A tyrosine on a β-strand, with arginines close by on either side, gave this site its character: an aromatic ring in positively charged surroundings. It belonged to the target, a NIPSNAP domain-containing protein, and the binder was a nanobody. Every structure here was computed, as was every gain, loss or tie, and none was measured.

Target sequence: MITIHLRYTIDPEQLDVFEDYARRWMGLVERFGGEHHGYFLPEESDNDEAFALFTFPSLAEYERYRRAAESDDDCAAAYRLARDTGCIRRYERRFQRPLFPRSSASRRSLAGAEADRGQLD

Starting nanobody: QVQLVETGGGLVQTGGSLRLSCKASGRTFLLKVMGWFRQAPGKERDFVAKIDLELGRTTYADSVKGRFTISRDNASNMVYLLMNNLKPEDTAVYYCAAGEIYDPDSNSPDDFDYWGQGTQVTVSS

Predicted starting complex, target first:
Amino acid sequence: MITIHLRYTIDPEQLDVFEDYARRWMGLVERFGGEHHGYFLPEESDNDEAFALFTFPSLAEYERYRRAAESDDDCAAAYRLARDTGCIRRYERRFQRPLFPRSSASRRSLAGAEADRGQLD
Amino acid sequence: QVQLVETGGGLVQTGGSLRLSCKASGRTFLLKVMGWFRQAPGKERDFVAKIDLELGRTTYADSVKGRFTISRDNASNMVYLLMNNLKPEDTAVYYCAAGEIYDPDSNSPDDFDYWGQGTQVTVSS
Repeated sequence: MITIHLRYTIDPEQLDVFEDYARRWMGLVERFGGEHHGYFLPEESDNDEAFALFTFPSLAEYERYRRAAESDDDCAAAYRLARDTGCIRRYERRFQRPLFPRSSASRRSLAGAEADRGQLD
Repeated sequence: QVQLVETGGGLVQTGGSLRLSCKASGRTFLLKVMGWFRQAPGKERDFVAKIDLELGRTTYADSVKGRFTISRDNASNMVYLLMNNLKPEDTAVYYCAAGEIYDPDSNSPDDFDYWGQGTQVTVSS
């Protein structure tokens, strides 16, 4: 699995435009097979910094997504929104291996499965 | 790694036009910016134009504004430089360049991580 870490420097006077951009991409990434972990917007401290995290099963799947996105009308519209408004000043992209916490539901399900195997006599 | 290959250079008369092409191959998903630099004999390598590969924003050197157009083809990892109204002072080796970081405030060669071999453009009077 590979997680894409995006860091944005945004125009703080256009946060609403950036939120629209972000909501589009959360849906689009999942349409193309990624799992989006959310956008994180300015609240306190710096007023121009945001970031996003999403994960694909592999770098190959991410590359397939990038190629497909270049010919997709909804992706093109999202890119035009950012380009035409200038809401994004700078961006950085990094590729990292994810280490996620174990969910309570997953832990419960795993424990239940082990107990069931132990009870099948 | 990323590899860049330029095509389209040549000899043209003053007032003419040329279109340079640059094909990126390899790990192109790393790239955020592509652009063009040029180097005339005995001179330093000068910025010509660049394009933000995600958003499509373009930047030009003052000496080429209104005459040159940088563009990209989203499907083929191609970047183009259309050069119109060419002048003898445009004569140079043109280099395609690509970088992993887009900087809106800098057009230095040091901002670019990958370079092509160069293609000669000669503008005759």

Residues were numbered sequentially along each chain, without an antibody numbering scheme. In the starting model, the binder's CDR1 lay against the target's strand residues Tyr91, Arg93 and Phe95 and a neighbouring helix. CDR2 also met Tyr91 and reached the helical residues Arg66, Tyr79, Ala82 and Arg83. Each step made one swap in the current lead, the best design up to that point.

## Step 1: Tyr102 in CDR3

The swap p.Tyr102Asn, compared with the starting design, was predicted to reduce affinity for the target. The binder's tyrosine had only grazed the target's Arg89 and Arg90, and the asparagine variant could not be placed reliably. Such light contacts did not explain the loss.

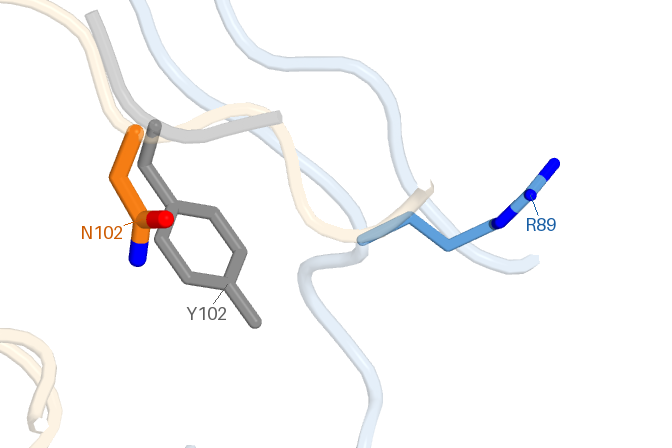
The p.Tyr102Asn swap near target Arg89, with the old side chain in gray, the new one in orange and target residues in blue. The close-ups each come from a single predicted structure, whose polar contacts are dashed; some don't hold up in repeat predictions, and the text doesn't count them.

## Step 2: Arg57 in CDR2

With p.Arg57Trp, the modelled binder seemed likely to hold the target less avidly. The arginine had rested against the target's Arg83 and hydrogen-bonded to the backbone of its loop residue Ile88. The tryptophan variant's binding geometry was uncertain, but a rigid ring system would plausibly struggle to replace a long, flexible hydrogen-bond donor.

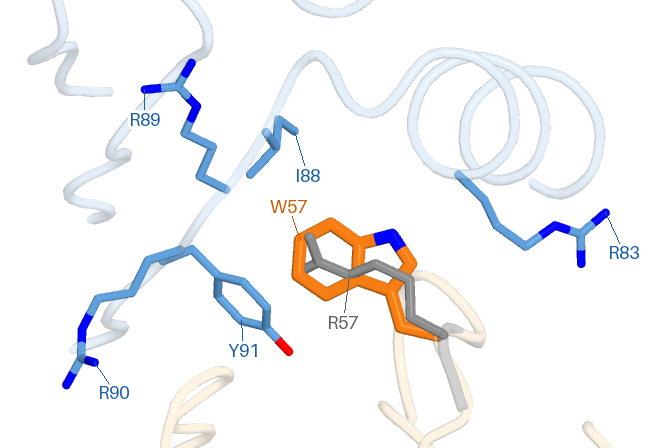
The p.Arg57Trp swap with target Arg83, Ile88, Arg89, Arg90 and Tyr91.

## Step 3: Leu55 in CDR2

In the predictions, p.Leu55Phe appeared to boost binding. Leucine had sat against the target's Tyr79, Ala82 and Ile88. Phenylalanine kept these neighbours and also reached Tyr21, Arg83 and Tyr91, although the binder's Glu54 lost its hydrogen bond to target Tyr79.

The likely reason for the gain was that a broad, flat ring filled this largely hydrophobic, tyrosine-lined pocket more completely. The Phe55 variant became the current lead.

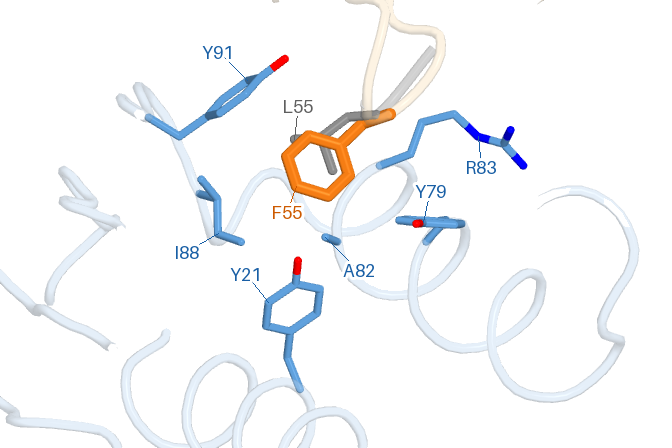
The p.Leu55Phe swap among target Tyr21, Tyr79, Ala82, Arg83, Ile88 and Tyr91.

## Step 4: Lys32 in CDR1

For the p.Lys32Tyr variant, the expected binding was on par with the current lead's. Lysine had made a backbone hydrogen bond to the target's Tyr91 and leaned on Tyr91 and Arg93, bringing its positive charge close to the arginine's. Tyrosine removed that charge, lay along Tyr91, Glu92 and Arg93, and hydrogen-bonded to Arg93.

The backbone bond to Tyr91 was gone, however. Elsewhere, the binder's Phe29 gained a backbone hydrogen bond to target Arg93, while its Glu54 lost a salt bridge to the same residue. These changes may have cancelled, and the lead kept Lys32.

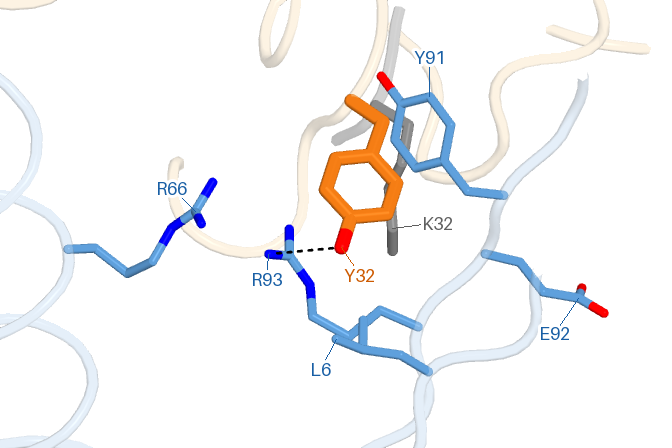
The p.Lys32Tyr swap with target Leu6, Arg66, Tyr91, Glu92 and Arg93.

## Step 5: Gly56 in CDR2

The computed outcome for p.Gly56Asn, against the current lead, was a wash. Both glycine and asparagine merely brushed the target's Arg83, so the added amide apparently found no useful partner. The swap was not kept.

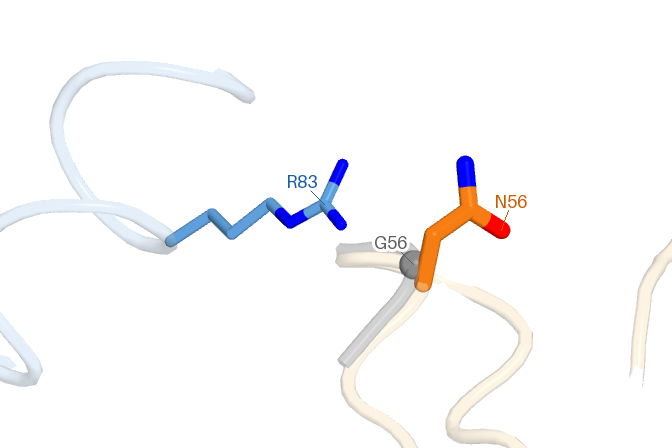
The p.Gly56Asn swap beside target Arg83.

## Step 6: Tyr102 in CDR3

The p.Tyr102Val binder was predicted to bind far more weakly than the current lead. In the Phe55 lead, the binder's Tyr102 rested on the target's Tyr91, whereas the valine variant yielded no trustworthy model of the complex. Valine, like asparagine earlier, lacked an aromatic ring, which suggested that the ring helped seat CDR3.

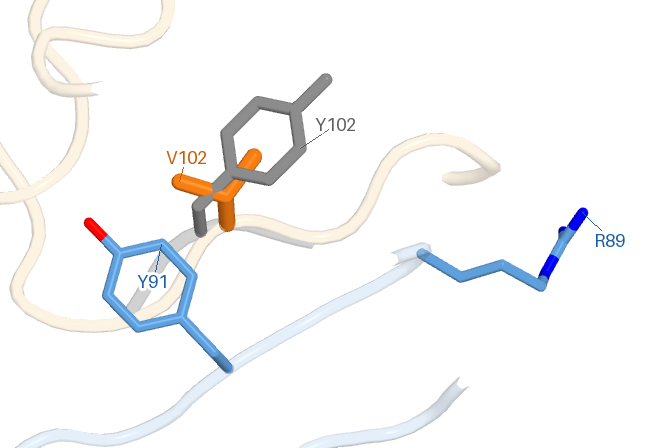
The p.Tyr102Val swap with target Arg89 and Tyr91.

## Step 7: Phe29 in CDR1

Relative to the current lead, p.Phe29Gln was predicted to lower affinity. Phenylalanine had nestled against the target's Leu59, Glu63 and Phe95, where a helix met the sheet. The glutamine variant's placement was unresolved, but a polar amide was probably a poor substitute for a ring between leucine and phenylalanine.

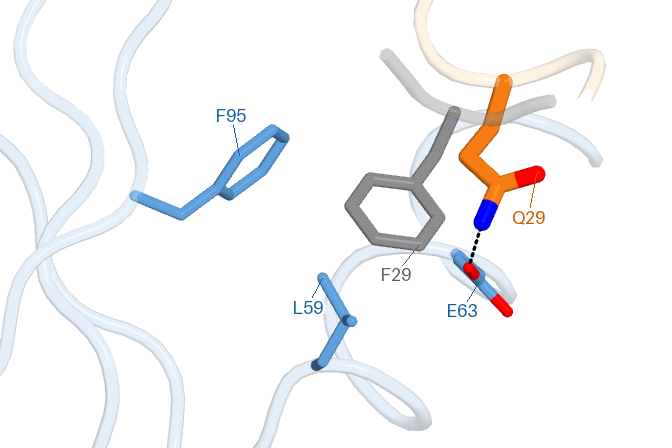
The p.Phe29Gln swap with target Leu59, Glu63 and Phe95.

## Step 8: Glu54 in CDR2

With p.Glu54Phe, the binder was expected to hold the target much as before. Glutamate had formed salt bridges with the target's Arg66 and Arg93 and touched Tyr79 and Tyr91. Phenylalanine gave up the bridges and lay against Arg66, Tyr91 and Arg93.

Salt bridges carry a cost, because both charges must shed water, so these may have been worth no more than the packing that replaced them. Glu54 stayed in the lead.

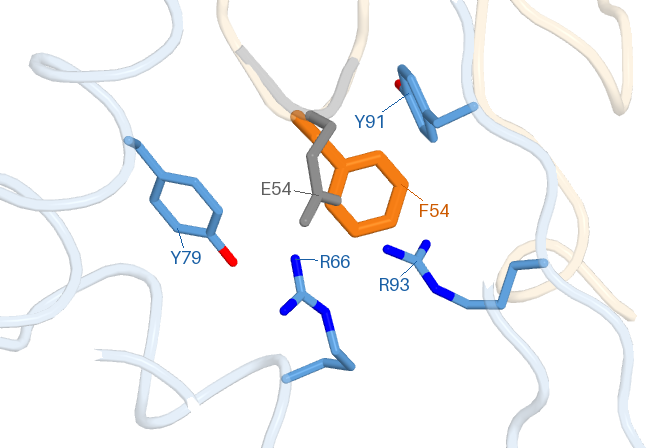
The p.Glu54Phe swap with target Arg66, Tyr79, Tyr91 and Arg93.

## Step 9: Asp103 in CDR3

By the calculations, p.Asp103Glu appeared to be neutral. Aspartate had scarcely reached the target's Arg90, while glutamate, longer by a methylene group, formed a salt bridge with it. Desolvation and the ordering of a more flexible side chain may have offset the attraction. The lead retained Asp103.

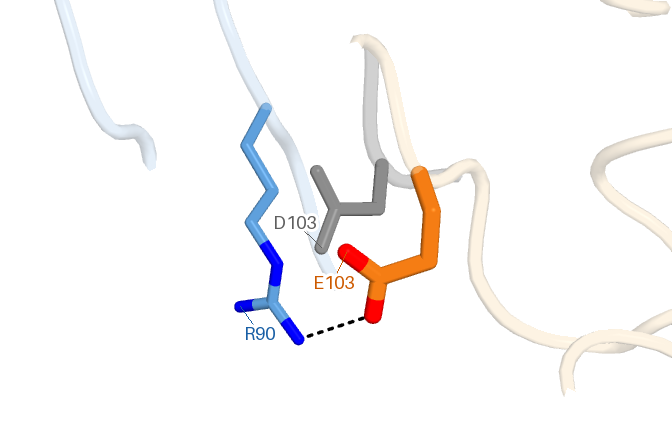
The p.Asp103Glu swap beside target Arg90.

## Step 10: Lys32 in CDR1

For the p.Lys32Ala variant, the expected binding was far stronger than the current lead's. Alanine preserved both the backbone hydrogen bond and the packing with the target's Tyr91, without placing a positive charge beside Arg93. The binder's CDR3 also engaged: Ile101 and Asp103 settled against target Arg90, and Tyr102 formed a backbone-to-backbone hydrogen bond with target Tyr91.

Removing the charge was probably not the whole explanation, since tyrosine had done that without benefit. Small size seemed to matter too, perhaps by letting CDR3 approach the strand. This variant, carrying Ala32 and Phe55, became the current lead.

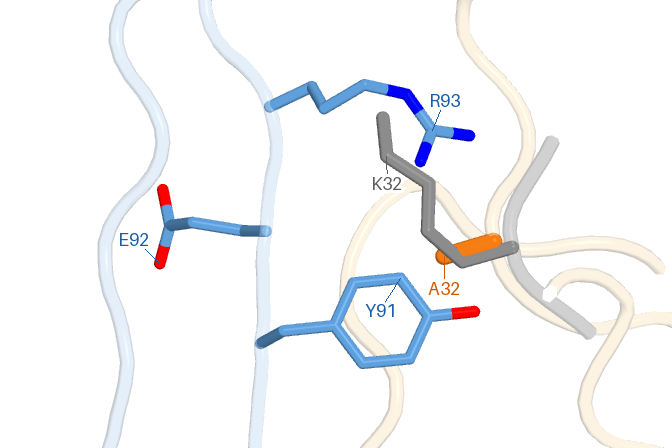
The p.Lys32Ala swap with target Tyr91, Glu92 and Arg93.

## Step 11: Tyr102 in CDR3

The computed outcome for p.Tyr102Phe, with the current lead as the reference, was a loss. Phenylalanine reproduced the tyrosine's backbone hydrogen bond and its packing with the target's Tyr91, so the contacts did not account for the difference. Only the hydroxyl had been removed, which suggested that a ring alone was insufficient.

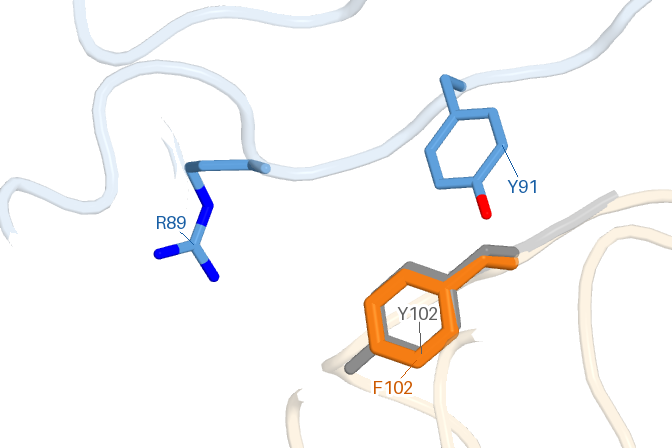
The p.Tyr102Phe swap with target Arg89 and Tyr91.

## Step 12: Leu31 in CDR1

The p.Leu31Tyr binder was predicted to bind more weakly than the current lead. Leucine had made a backbone hydrogen bond to the target's Arg93, but tyrosine hardly met that residue. The bulkier side chain may have shifted the loop, showing how a swap could disturb a bond made by the main chain.

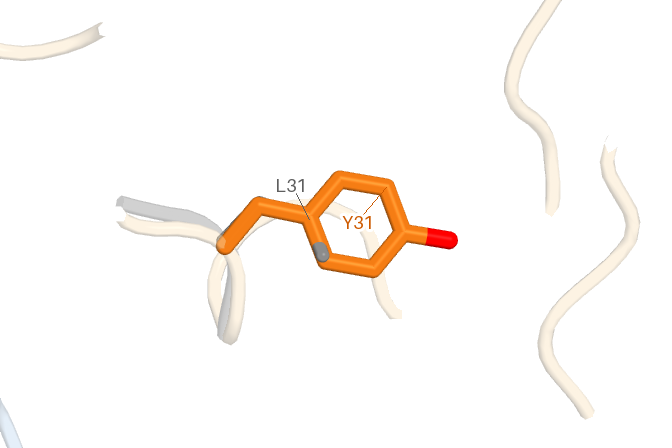
The p.Leu31Tyr swap, with no target residue close enough to be drawn.

## Step 13: Arg57 in CDR2

Compared with the current lead, p.Arg57Gly was predicted to reduce affinity sharply. Arginine had hydrogen-bonded to the backbone of the target's Ile88, while glycine made no lasting contact. The binder's Ile101 also came away from target Arg90.

Since bulky tryptophan had fared poorly too, arginine's reach and hydrogen bonding probably mattered more than its volume. Glycine may additionally have loosened the loop.

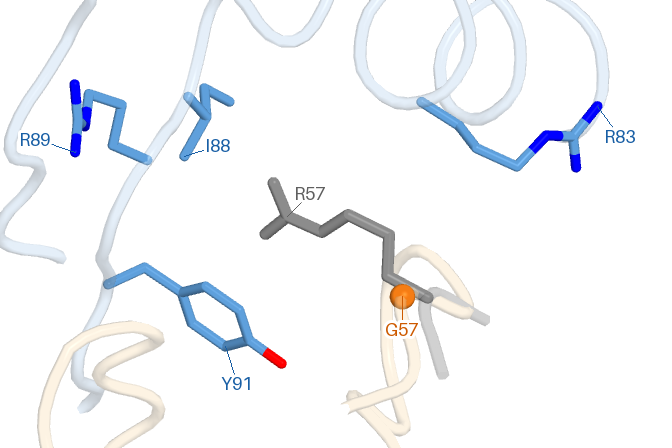
The p.Arg57Gly swap with target Arg83, Ile88, Arg89 and Tyr91.

## Step 14: Glu54 in CDR2

With p.Glu54Val, the modelled binder seemed likely to hold the target about as well as before. Valine kept the packing on the target's Tyr79 and Tyr91, but lost the salt bridges to Arg66 and Arg93 and a backbone hydrogen bond involving Tyr91. The binder's Phe55 also lost touch with target Arg83.

Like the phenylalanine result, this suggested that the charge at position 54 contributed little overall. The lead was unchanged.

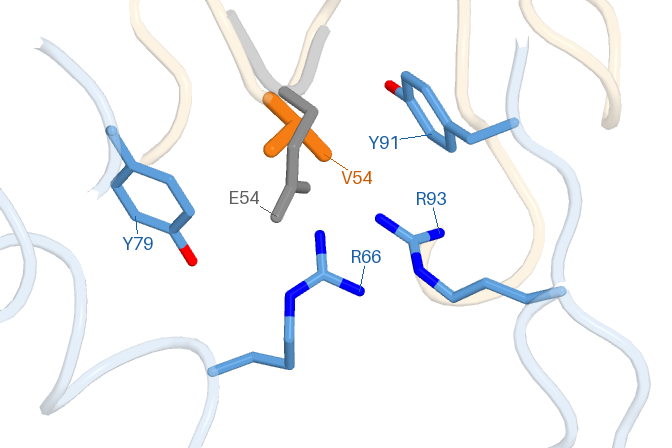
The p.Glu54Val swap with target Arg66, Tyr79, Tyr91 and Arg93.

## Step 15: Tyr102 in CDR3

In the predictions, p.Tyr102Glu appeared to compromise binding severely. The tyrosine's packing and backbone hydrogen bond with the target's Tyr91 disappeared, and glutamate only skimmed Arg90 and Tyr91. The binder's Ile101 and Asp103 no longer rested on target Arg90 either. Despite the nearby arginines, the acid formed no salt bridge, and CDR3 seemed to lose its seating.

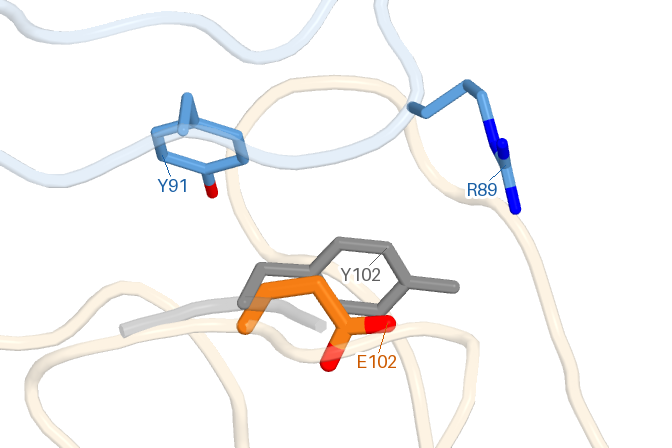
The p.Tyr102Glu swap with target Arg89 and Tyr91.

## Step 16: Tyr102 in CDR3

For the p.Tyr102Asp variant, the expected binding was far weaker than the current lead's. Aspartate lost the tyrosine's hold on the target's Tyr91 and made only glancing contact with Arg90. Again the binder's Ile101 and Asp103 lost their packing on target Arg90, and its Asp52 stopped packing on target Tyr91. Every replacement tried at position 102 had fared worse, suggesting that both ring and hydroxyl mattered.

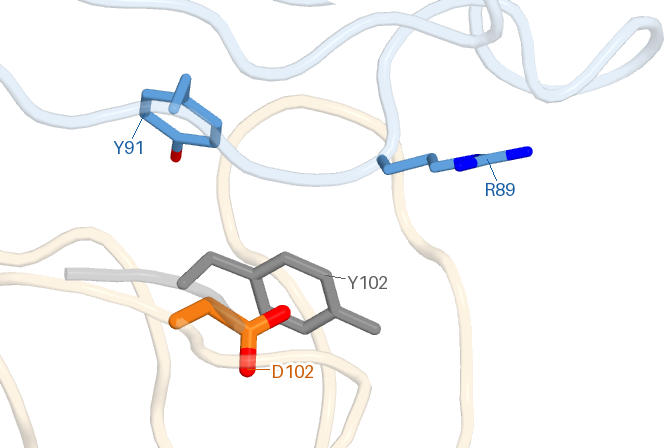
The p.Tyr102Asp swap with target Arg89 and Tyr91.

## The resulting design

The best design overall carried p.Leu55Phe and p.Lys32Ala and was predicted to bind far more strongly than the starting nanobody.

Final nanobody: QVQLVETGGGLVQTGGSLRLSCKASGRTFLLAVMGWFRQAPGKERDFVAKIDLEFGRTTYADSVKGRFTISRDNASNMVYLLMNNLKPEDTAVYYCAAGEIYDPDSNSPDDFDYWGQGTQVTVSS

Its interface was modelled with confidence. CDR3 ran along the target's strand, with binder Asp103 forming a salt bridge to Arg90, Asp105 forming one to Arg89, and Pro104 lying against both arginines.

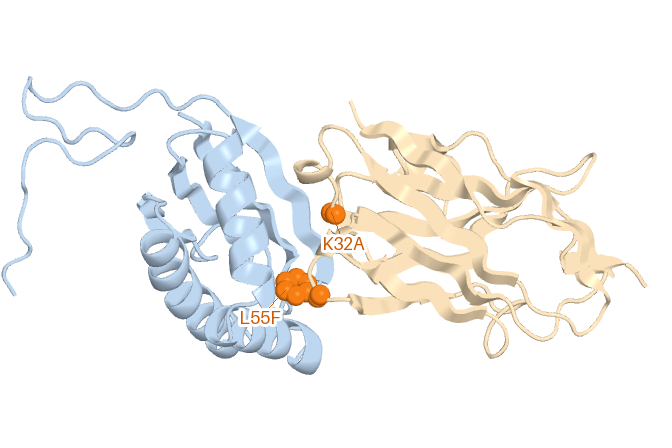
The whole final complex, with the target in pale blue, the binder in pale orange and the side chains that differ from the start as orange spheres.

## What this target wanted

The predictions favored a binder gathered around the target's Tyr91. On the binder, that meant a small, uncharged residue at position 32 and tyrosine at 102, both making backbone hydrogen bonds to Tyr91. They favored phenylalanine at 55 for the pocket by target Tyr21, Tyr79 and Ile88, and at 29 for the patch by target Leu59 and Phe95. Arginine was preferred at 57, bonding to the target's Ile88 backbone, and leucine at 31, with its main chain bonded to target Arg93.

Binder positions 54, 56 and 103 tolerated the swaps tried, and gaining or losing salt bridges at 54 or 103 made little predicted difference. The predictions argued against lysine or bulk at 32, tyrosine at 31, a polar amide at 29, and replacing Arg57 or Tyr102. Glycine at 57 and valine or an acid at 102 were the costliest choices, so the site's many arginines were no reason to trade an aromatic anchor for a negative charge.